Biochemist: A phenylalanine on a target helix, beside a strand open to backbone pairing, marks this site on aminoglycoside 3-N-acetyltransferase I from Dinghuibacter silviterrae.

The target sequence is: MLSARDLSMFSDLLEVLAEAFGGPFGGSTGSAALLGKPHFLAVVALDGLRVVGGLTSYMLESYTSSRPLLYVYDLAVASAYRRQGIGTGLIRFITAYGRENGFEEIFVQAHRADSYALDFYRRAGATSEEDVVQFSFSL

The starting minibinder, 76 residues long, is: DEEIERLFAEFGRIILLSGDEPQVYIILGPDRFARVSSEDGKYYIEVIDEDGNTVLETEPLSREEAVRLIEELRRQ

Predicted starting complex, target first:
């Protein structure tokens, strides 16, 4: 059962993500219902009692492999704590976690114009697939 | 566990929030993490390396033994 402290950490993570990606995100997206879903993973990095960064992710079961994929949706470090290795530490954690838990691959998307994110993921050892275009249909 | 979080607050930590049971990891270095759990006043530490392998599993430890072990593991 998630504690009030757990929900508070998730809320603080959402504030870090909002800062990084141009929030506010309007309304609460940190509801306990999402944390209760088995496919959703939130990872929080702490310095003392302070949330300094984290990531949100979704497990995707695959019909082409018995091993699931892990989709890192958002990853950010609070601006006051950047350049201290926290982001790299998050990637190292989630890759170790993925290997321990039998995931086939971790993938993440970044805008082509976001040179900071692209450089970060490349230095963290990611390979890129740049020939894929993301399409959307407004509903 | 709130007790584990408070006990190890002075260490760099990662909290995995998923389902009803958060997992607490203490950062031992760039390539190792200590997953800490507790039950019935005893503490259990598992060290996970960058390949996802458990490289250390402890017997039940007292509060003081768990802290001392984490401090020792970080010095390695």
């Amino acid at each position: 059962m998630l504690s009030a402290r757990d929900l508070s950490m998730f809320s603080d993570l959402l504030e870090v993500l909002a800062e990084a990606f141009g929030g506010p995100f309007g309304g609460s997206t940190g509801s306990a219902a999402l944390l209760g879903k088995p496919h959703f993973l939130a990872v929080v990095a702490l310095d003392g009692l302070r949330v300094v960064g984290g990531l949100t992710s979704y497990m995707l079961e695959s019909y082409t492999s018995s091993r699931p994929l892990l989709y890192v949706y958002d990853l950010a470090v609070a601006s006051a704590y950047r350049r201290q290795g926290i982001g790299t530490g998050l990637i190292r954690f989630i890759t170790a976690y993925g290997r321990e838990n039998g995931f086939e691959e971790i993938f993440v998307q970044a805008h082509r114009a976001d040179s900071y994110a692209l450089d970060f993921y490349r230095r963290a050892g990611a390979t890129s697939e740049e020939d894929v275009v993301q399409f959307s249909f407004s509903l | 566990d709130e007790e584990i979080e408070r006990l190890f607050a002075e260490f760099g930590r990662i909290i995995l929030l998923s389902g009803d049971e958060p997992q607490v990891y203490i950062i031992l270095g760039p390539d190792r993490f200590a997953r800490v759990s507790s039950e019935d006043g005893k503490y259990y530490i598992e060290v996970i390396d960058e390949d996802g392998n458990t490289v250390l599993e402890t017997e039940p430890l007292s509060r003081e033994e768990a802290v001392r072990l984490i401090e020792e593991l970080r010095r390695q």

Structural biologist: That phenylalanine is F93. All the structures and outcomes here are computed predictions, untested by experiment. Each mutant alters the working design, our best binder so far, and replaces it only if predicted to be better.

Biochemist: Binder I15 touches target M9 and L46, Y25 touches F93, and I48 touches E100. If built, would I15->V + Y25->F + I48->V beat the working design?

Structural biologist: Probably not; they'd be even. V15 loses target L46 but keeps its backbone bond to V44, and the other two keep their partners, so these trims seem tolerable.

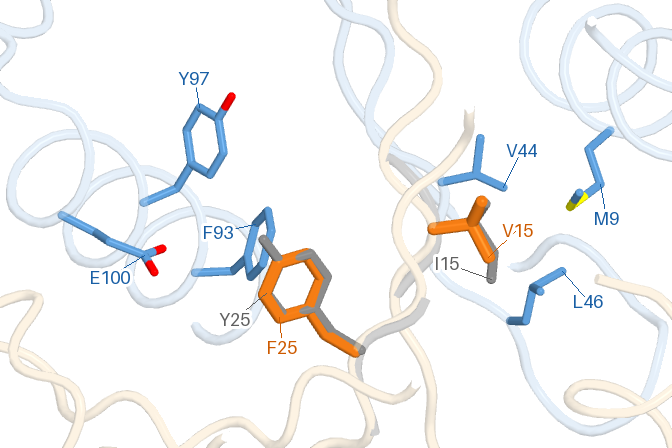
I15->V and Y25->F near target M9, L46 and F93, with old side chains gray, new ones orange and target residues blue. The close-ups each come from a single predicted structure, whose polar contacts are dashed; the text follows the consensus of the predictions, so the two can differ.

Biochemist: Binder S18 grazes target L35, P38, F40 and L41, while D31 has no steady partner. Does S18->G + D31->N strengthen binding?

Structural biologist: No, predicted binding stays about the same. G18 still skims the surface and N31 only brushes target R92, so little seems to change.

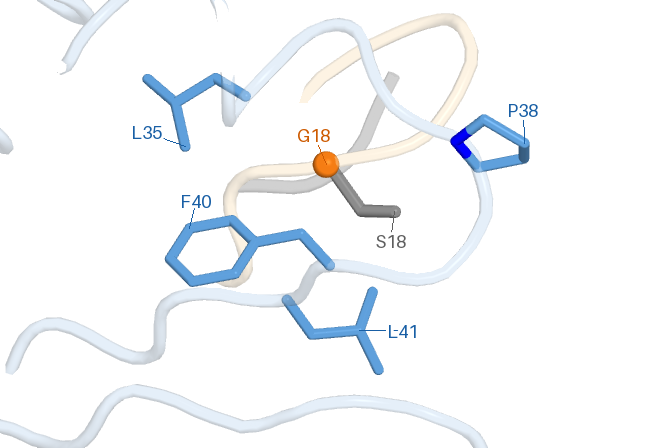
S18->G beside target L35, P38, F40 and L41.

Biochemist: Binder R13 contacts target L46 and G48, and I15 lies against M9 and L46. Does R13->Y + I15->W compromise binding?

Structural biologist: Yes, severely, in the prediction. Y13 keeps its contacts, while W15 loses target L46 and hydrogen-bonds to D6. Tryptophan may be too bulky for this strand position.

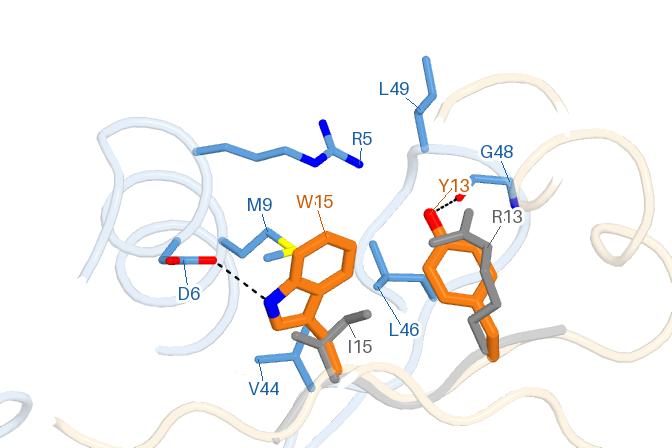
R13->Y and I15->W near target D6, M9, L46 and G48.

Biochemist: Binder G19 bonds to target L35 through its backbone, and F33 covers R92, F93 and A96. Would G19->V + F33->E be expected to bind better?

Structural biologist: Probably not; it would fall far short. The binder shifts, V19 loses contact, and E33 keeps only target R92, forming a salt bridge. Losing either glycine's flexibility or the aromatic cover could explain it.

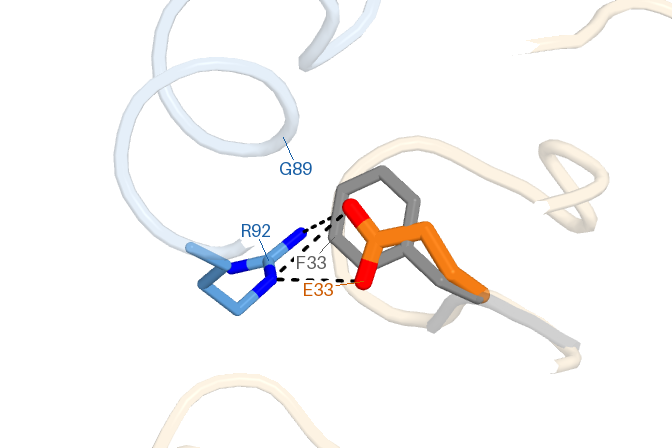
F33->E near target G89 and R92, with the old binder overlaid on the new pose.

Biochemist: Binder L17 nestles among target D6, F10, A42 and V44. Does L17->K + F33->I, which also replaces the ring over target F93, strengthen binding?

Structural biologist: No, predicted binding gets much weaker, and the binder cannot be placed reliably. Putting a charge into that largely nonpolar pocket is a plausible cause.

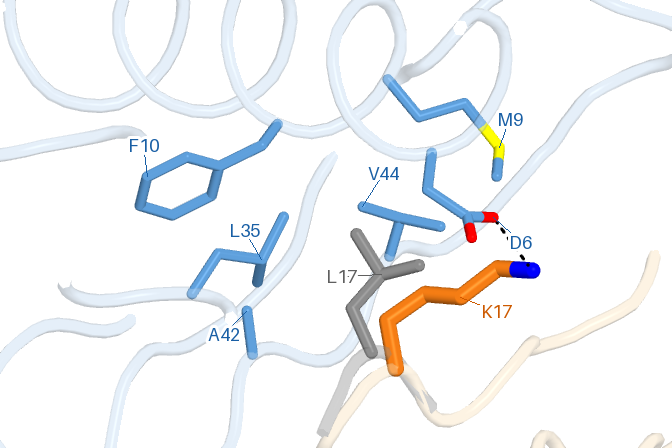
L17->K among target D6, F10, A42 and V44.

Biochemist: Binder L16 touches target L41 and Y97, next to L17 in its pocket. Does L16->Y + L17->R compromise binding?

Structural biologist: Yes, a large loss is predicted, again without a trustworthy pose. I suspect the charge at 17, though tyrosine's bulk may contribute.

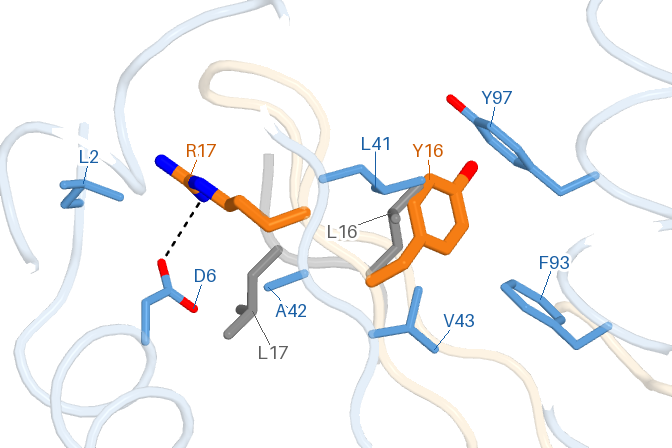
L16->Y and L17->R near target D6, L41, A42 and Y97.

Biochemist: Binder Y25 and F33 both meet target F93. Would Y25->N + F33->W outdo the working design?

Structural biologist: Probably not; it would trail badly. Both positions keep their partners, but the binder shifts and loses contact with target M1 and L2. The ring at 25 may help support the pose.

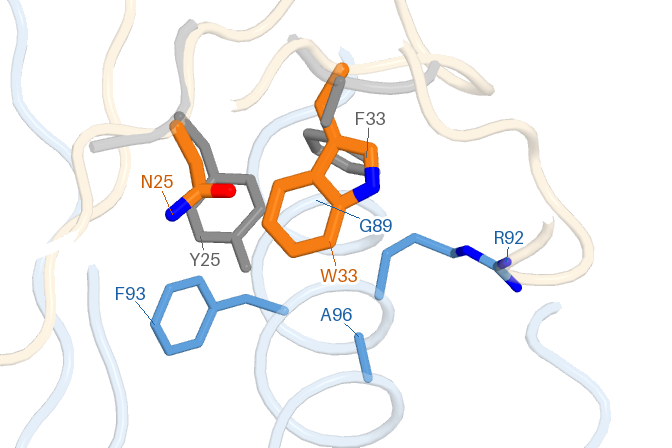
Y25->N and F33->W near target R92, F93 and A96, with the old binder overlaid on the new pose.

Biochemist: Binder S18 skims target L41, F33 covers R92, F93 and A96, and D51 grazes R99. Does S18->P + F33->L + D51->S strengthen binding?

Structural biologist: No, modelled binding is far weaker. P18 reaches target L2 and S51 bonds to R99, but L33 loses A96. Proline may also distort the loop, since binder D20 loses its backbone bond to target M1.

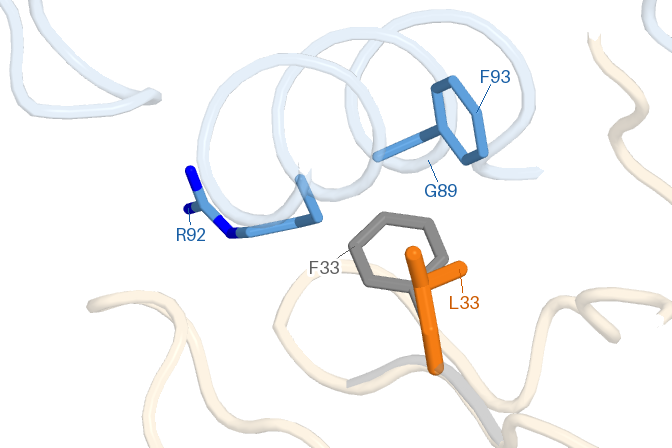
F33->L near target G89, R92 and F93, with the old binder overlaid on the new pose.

Biochemist: Binder D20 and E50 make backbone hydrogen bonds to target M1 and R99, respectively. Does D20->M + E50->W compromise binding?

Structural biologist: Yes, the predicted cost is large. W50 adds contact with target R92, T95 and R99, while M20 loses its bond. Aspartate may have been shaping that loop.

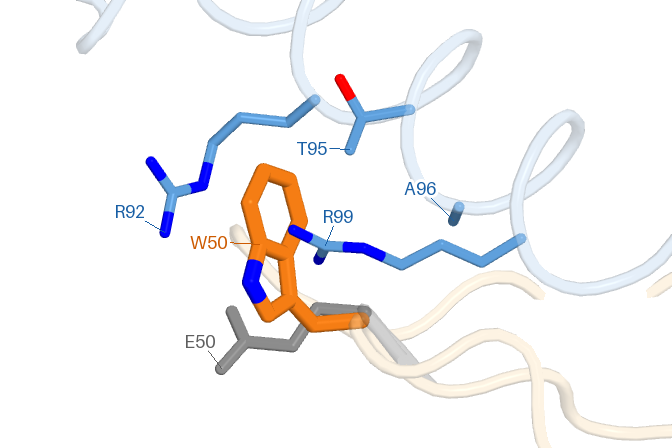
E50->W beside target R92, T95, A96 and R99.

Biochemist: Binder E5 forms a salt bridge with target R5, and R13 bonds to the backbone of L46 and G48. Would E5->I + R13->I beat the working design?

Structural biologist: Most likely, yes, and it becomes the working design. I5 rests on target M9 and L46, I13 retains L46, and binder R6 and A9 gain target L49 and G48. Nonpolar cover around L46 seems worth more than the lost polar contacts, though neither substitution can be credited alone.

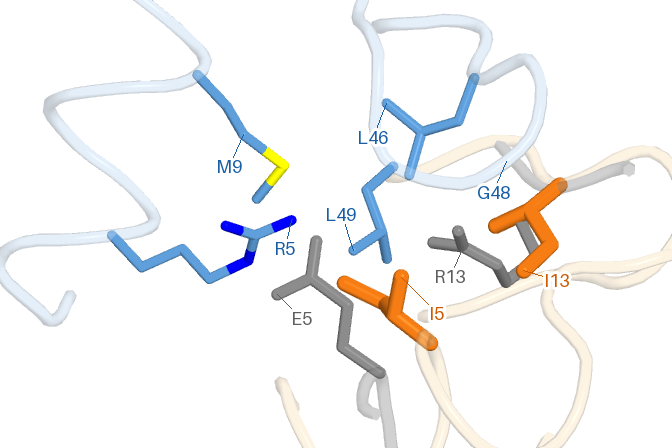
E5->I and R13->I near target R5, M9, L46 and G48.

Biochemist: Binder I15 now touches target M9, V44 and L46, and G52 skims A96, R99 and E100. Does I15->S + G52->I strengthen binding?

Structural biologist: No, it is expected to weaken greatly. I52 settles against target A96 and R99, but S15 keeps only its backbone bond to V44. Strand pairing probably needs nonpolar contact alongside it.

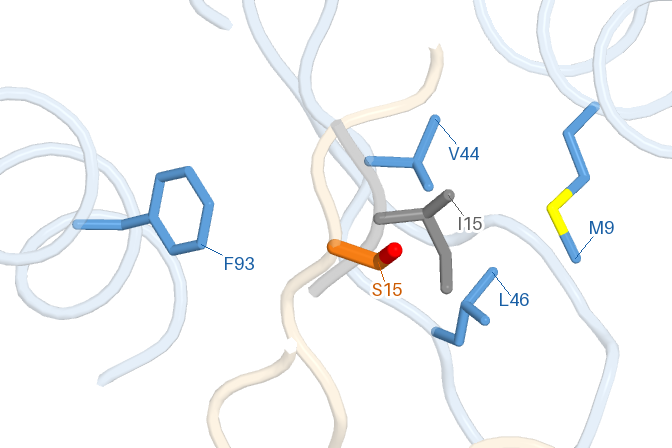
I15->S near target M9, V44 and L46.

Biochemist: Binder R6 leans on target L49, and E21 grazes L2. Does R6->L + E21->W compromise binding?

Structural biologist: No, it is predicted to match the working design. L6 keeps target L49 and W21 merely brushes M1, apparently burying little more.

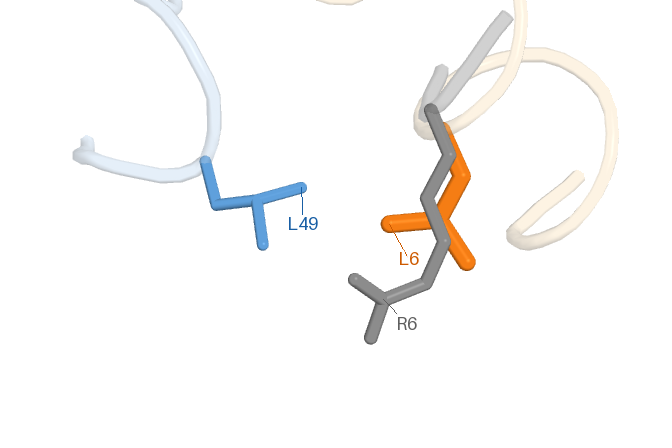
R6->L beside target L49.

Biochemist: Binder A9 meets target G48, and Y25 meets F93. If built, would A9->L + Y25->F be expected to bind better?

Structural biologist: Probably not; they'd be level. L9 adds target L49 without evident benefit, and F25 keeps F93, again suggesting that the hydroxyl is dispensable.

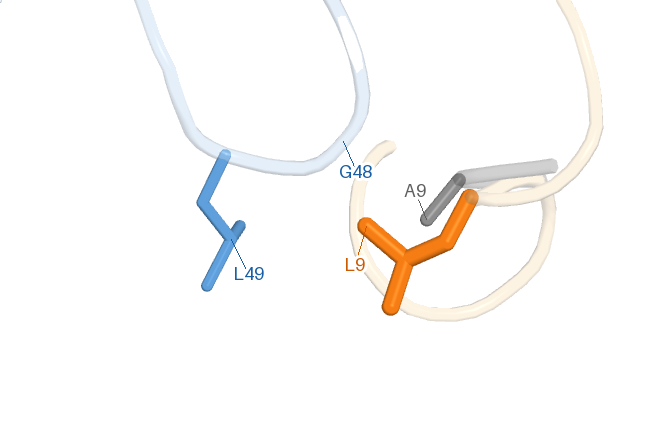
A9->L beside target G48 and L49.

Biochemist: Binder L16 contacts target L41 and Y97, while E21 lightly touches L2 and G52 skims the helix around R99. Does L16->P + E21->D + G52->P strengthen binding?

Structural biologist: No, computed binding drops sharply. The pose moves, P16 meets target F93, and the other two lose contact. Proline lacks an amide hydrogen and probably disrupts the binder's strand.

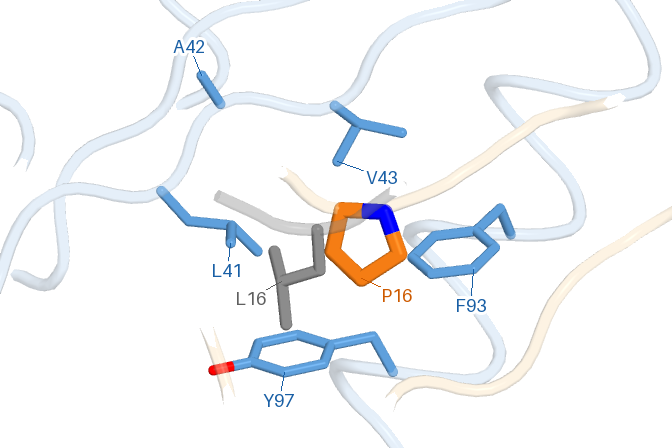
L16->P near target L41, F93 and Y97.

Biochemist: Binder L17 now sits among target D6, M9, F10 and A42, with E21 grazing L2. Does L17->R + E21->Q compromise binding?

Structural biologist: Yes, heavily, by prediction. R17 hydrogen-bonds to target Y97 instead, Q21 brushes M1, and the displaced binder loses I13's backbone bond to L46. The pocket appears to disfavor arginine.

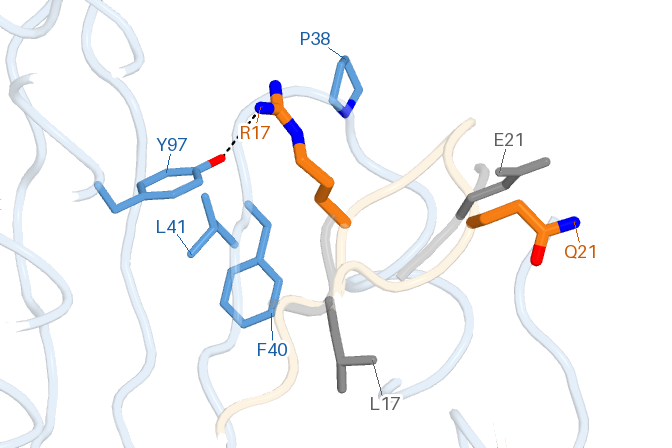
L17->R and E21->Q near target L41 and Y97, with the old binder overlaid on the new pose.

Biochemist: Binder I13 holds target L46, L17 fills the pocket, and V55 has no steady partner. Would I13->R + L17->R + V55->I beat the working design?

Structural biologist: Probably not; it would fall far behind. R13 regains target G48, I55 stays unengaged, and R17 forms a salt bridge with target D6. Even a paired charge seems a poor replacement for leucine, though the binder's helix also loses contacts.

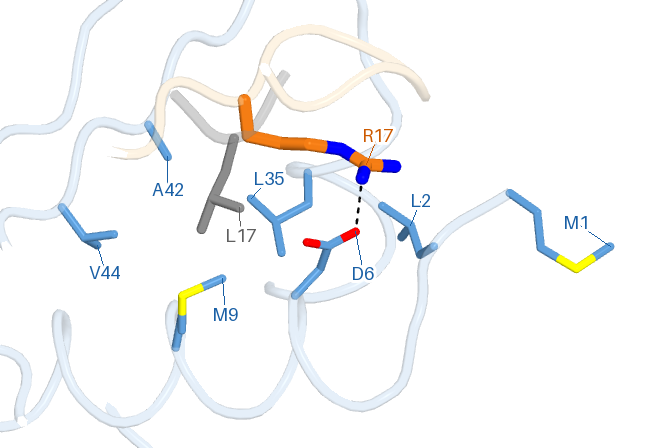
L17->R near target L2, D6 and A42.

Biochemist: With binder L17 against target F10 and F33 against F93, does L17->N + F33->A strengthen binding?

Structural biologist: No, predicted binding is much weaker, and no reliable pose emerges. Stripping nonpolar surface from both patches probably leaves too little to anchor the binder.

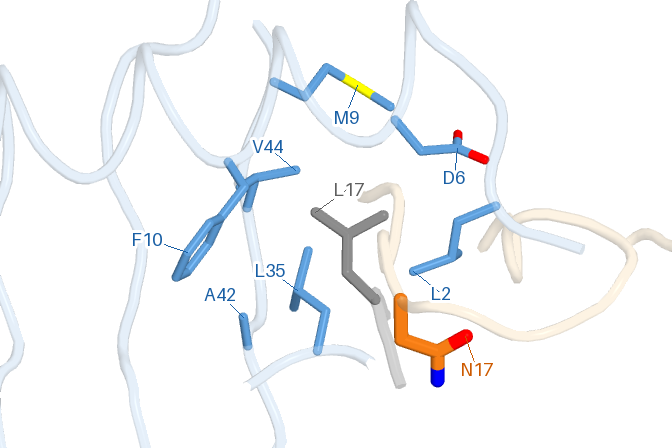
L17->N near target D6, F10 and A42, with the mutant overlaid on the earlier pose.

Biochemist: At those same two contacts, does L17->R + F33->M compromise binding?

Structural biologist: Yes, the expected loss is large. R17 only grazes target L2, L35 and L41, and M33 keeps just F93. Both patches seem poorly covered.

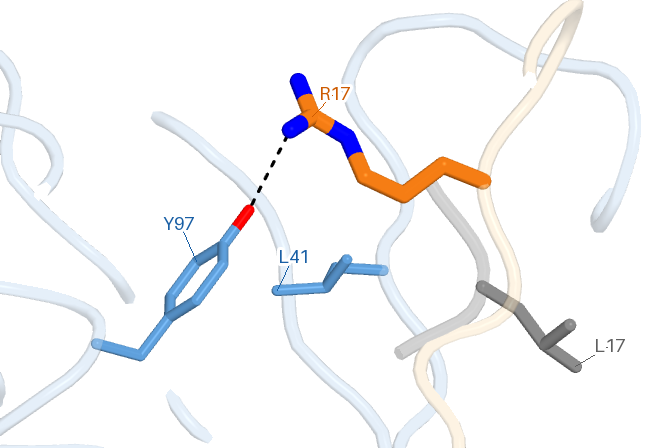
L17->R near target L41 and Y97, with the old binder overlaid on the new pose.

Biochemist: Binder L17 occupies the pocket, S18 skims target L35, F40 and L41, and F33 covers R92, F93 and A96. Would L17->V + S18->L + F33->W be expected to bind better?

Structural biologist: Most likely, yes, so it becomes the working design. L18 takes over the pocket, touching target D6, M9, F10, L35, A42 and V44 and bonding to A42's backbone. V17 faces target L41 and F93, while W33 keeps its partners. The strand evidently slips by one residue, perhaps filling the pocket better, though the three contributions cannot be separated.

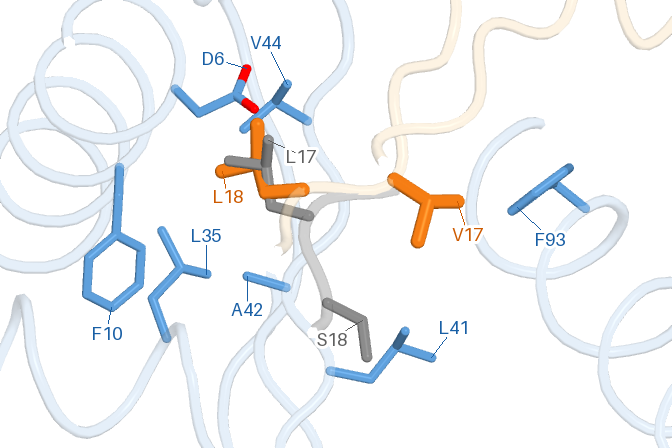
L17->V and S18->L among target F10, L35, L41, A42 and F93.

Biochemist: Which design is best overall?

Structural biologist: That one, carrying E5->I + R13->I + L17->V + S18->L + F33->W. It is predicted to bind better than the start, with a confidently modelled interface.

Its sequence is: DEEIIRLFAEFGIIILVLGDEPQVYIILGPDRWARVSSEDGKYYIEVIDEDGNTVLETEPLSREEAVRLIEELRRQ

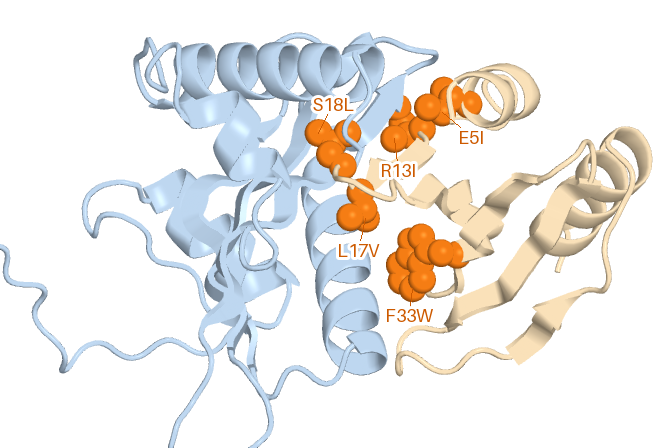
The final complex, with the target pale blue, the binder pale orange and side chains that differ from the start as orange spheres.

Biochemist: So what does this target want from a binder?

Structural biologist: The predictions favor backbone pairing flanked by nonpolar side chains. Binder I14, L16 and L18 hydrogen-bond to target L46, V44 and A42, with leucine filling the pocket by F10. Binder I15 and V17, and aromatic rings at 25 and 33, surround target F93, while isoleucines at 5 and 13 cover target L46. Salt bridges sit at the edges, from binder E2 to target R5 and binder R35 to target E100.

They disfavor charged or polar residues in the pocket, proline in the pairing strand, serine or tryptophan facing target M9 and V44, and loss of the rings over F93. Because the substitutions come in groups, each of those preferences remains an inference.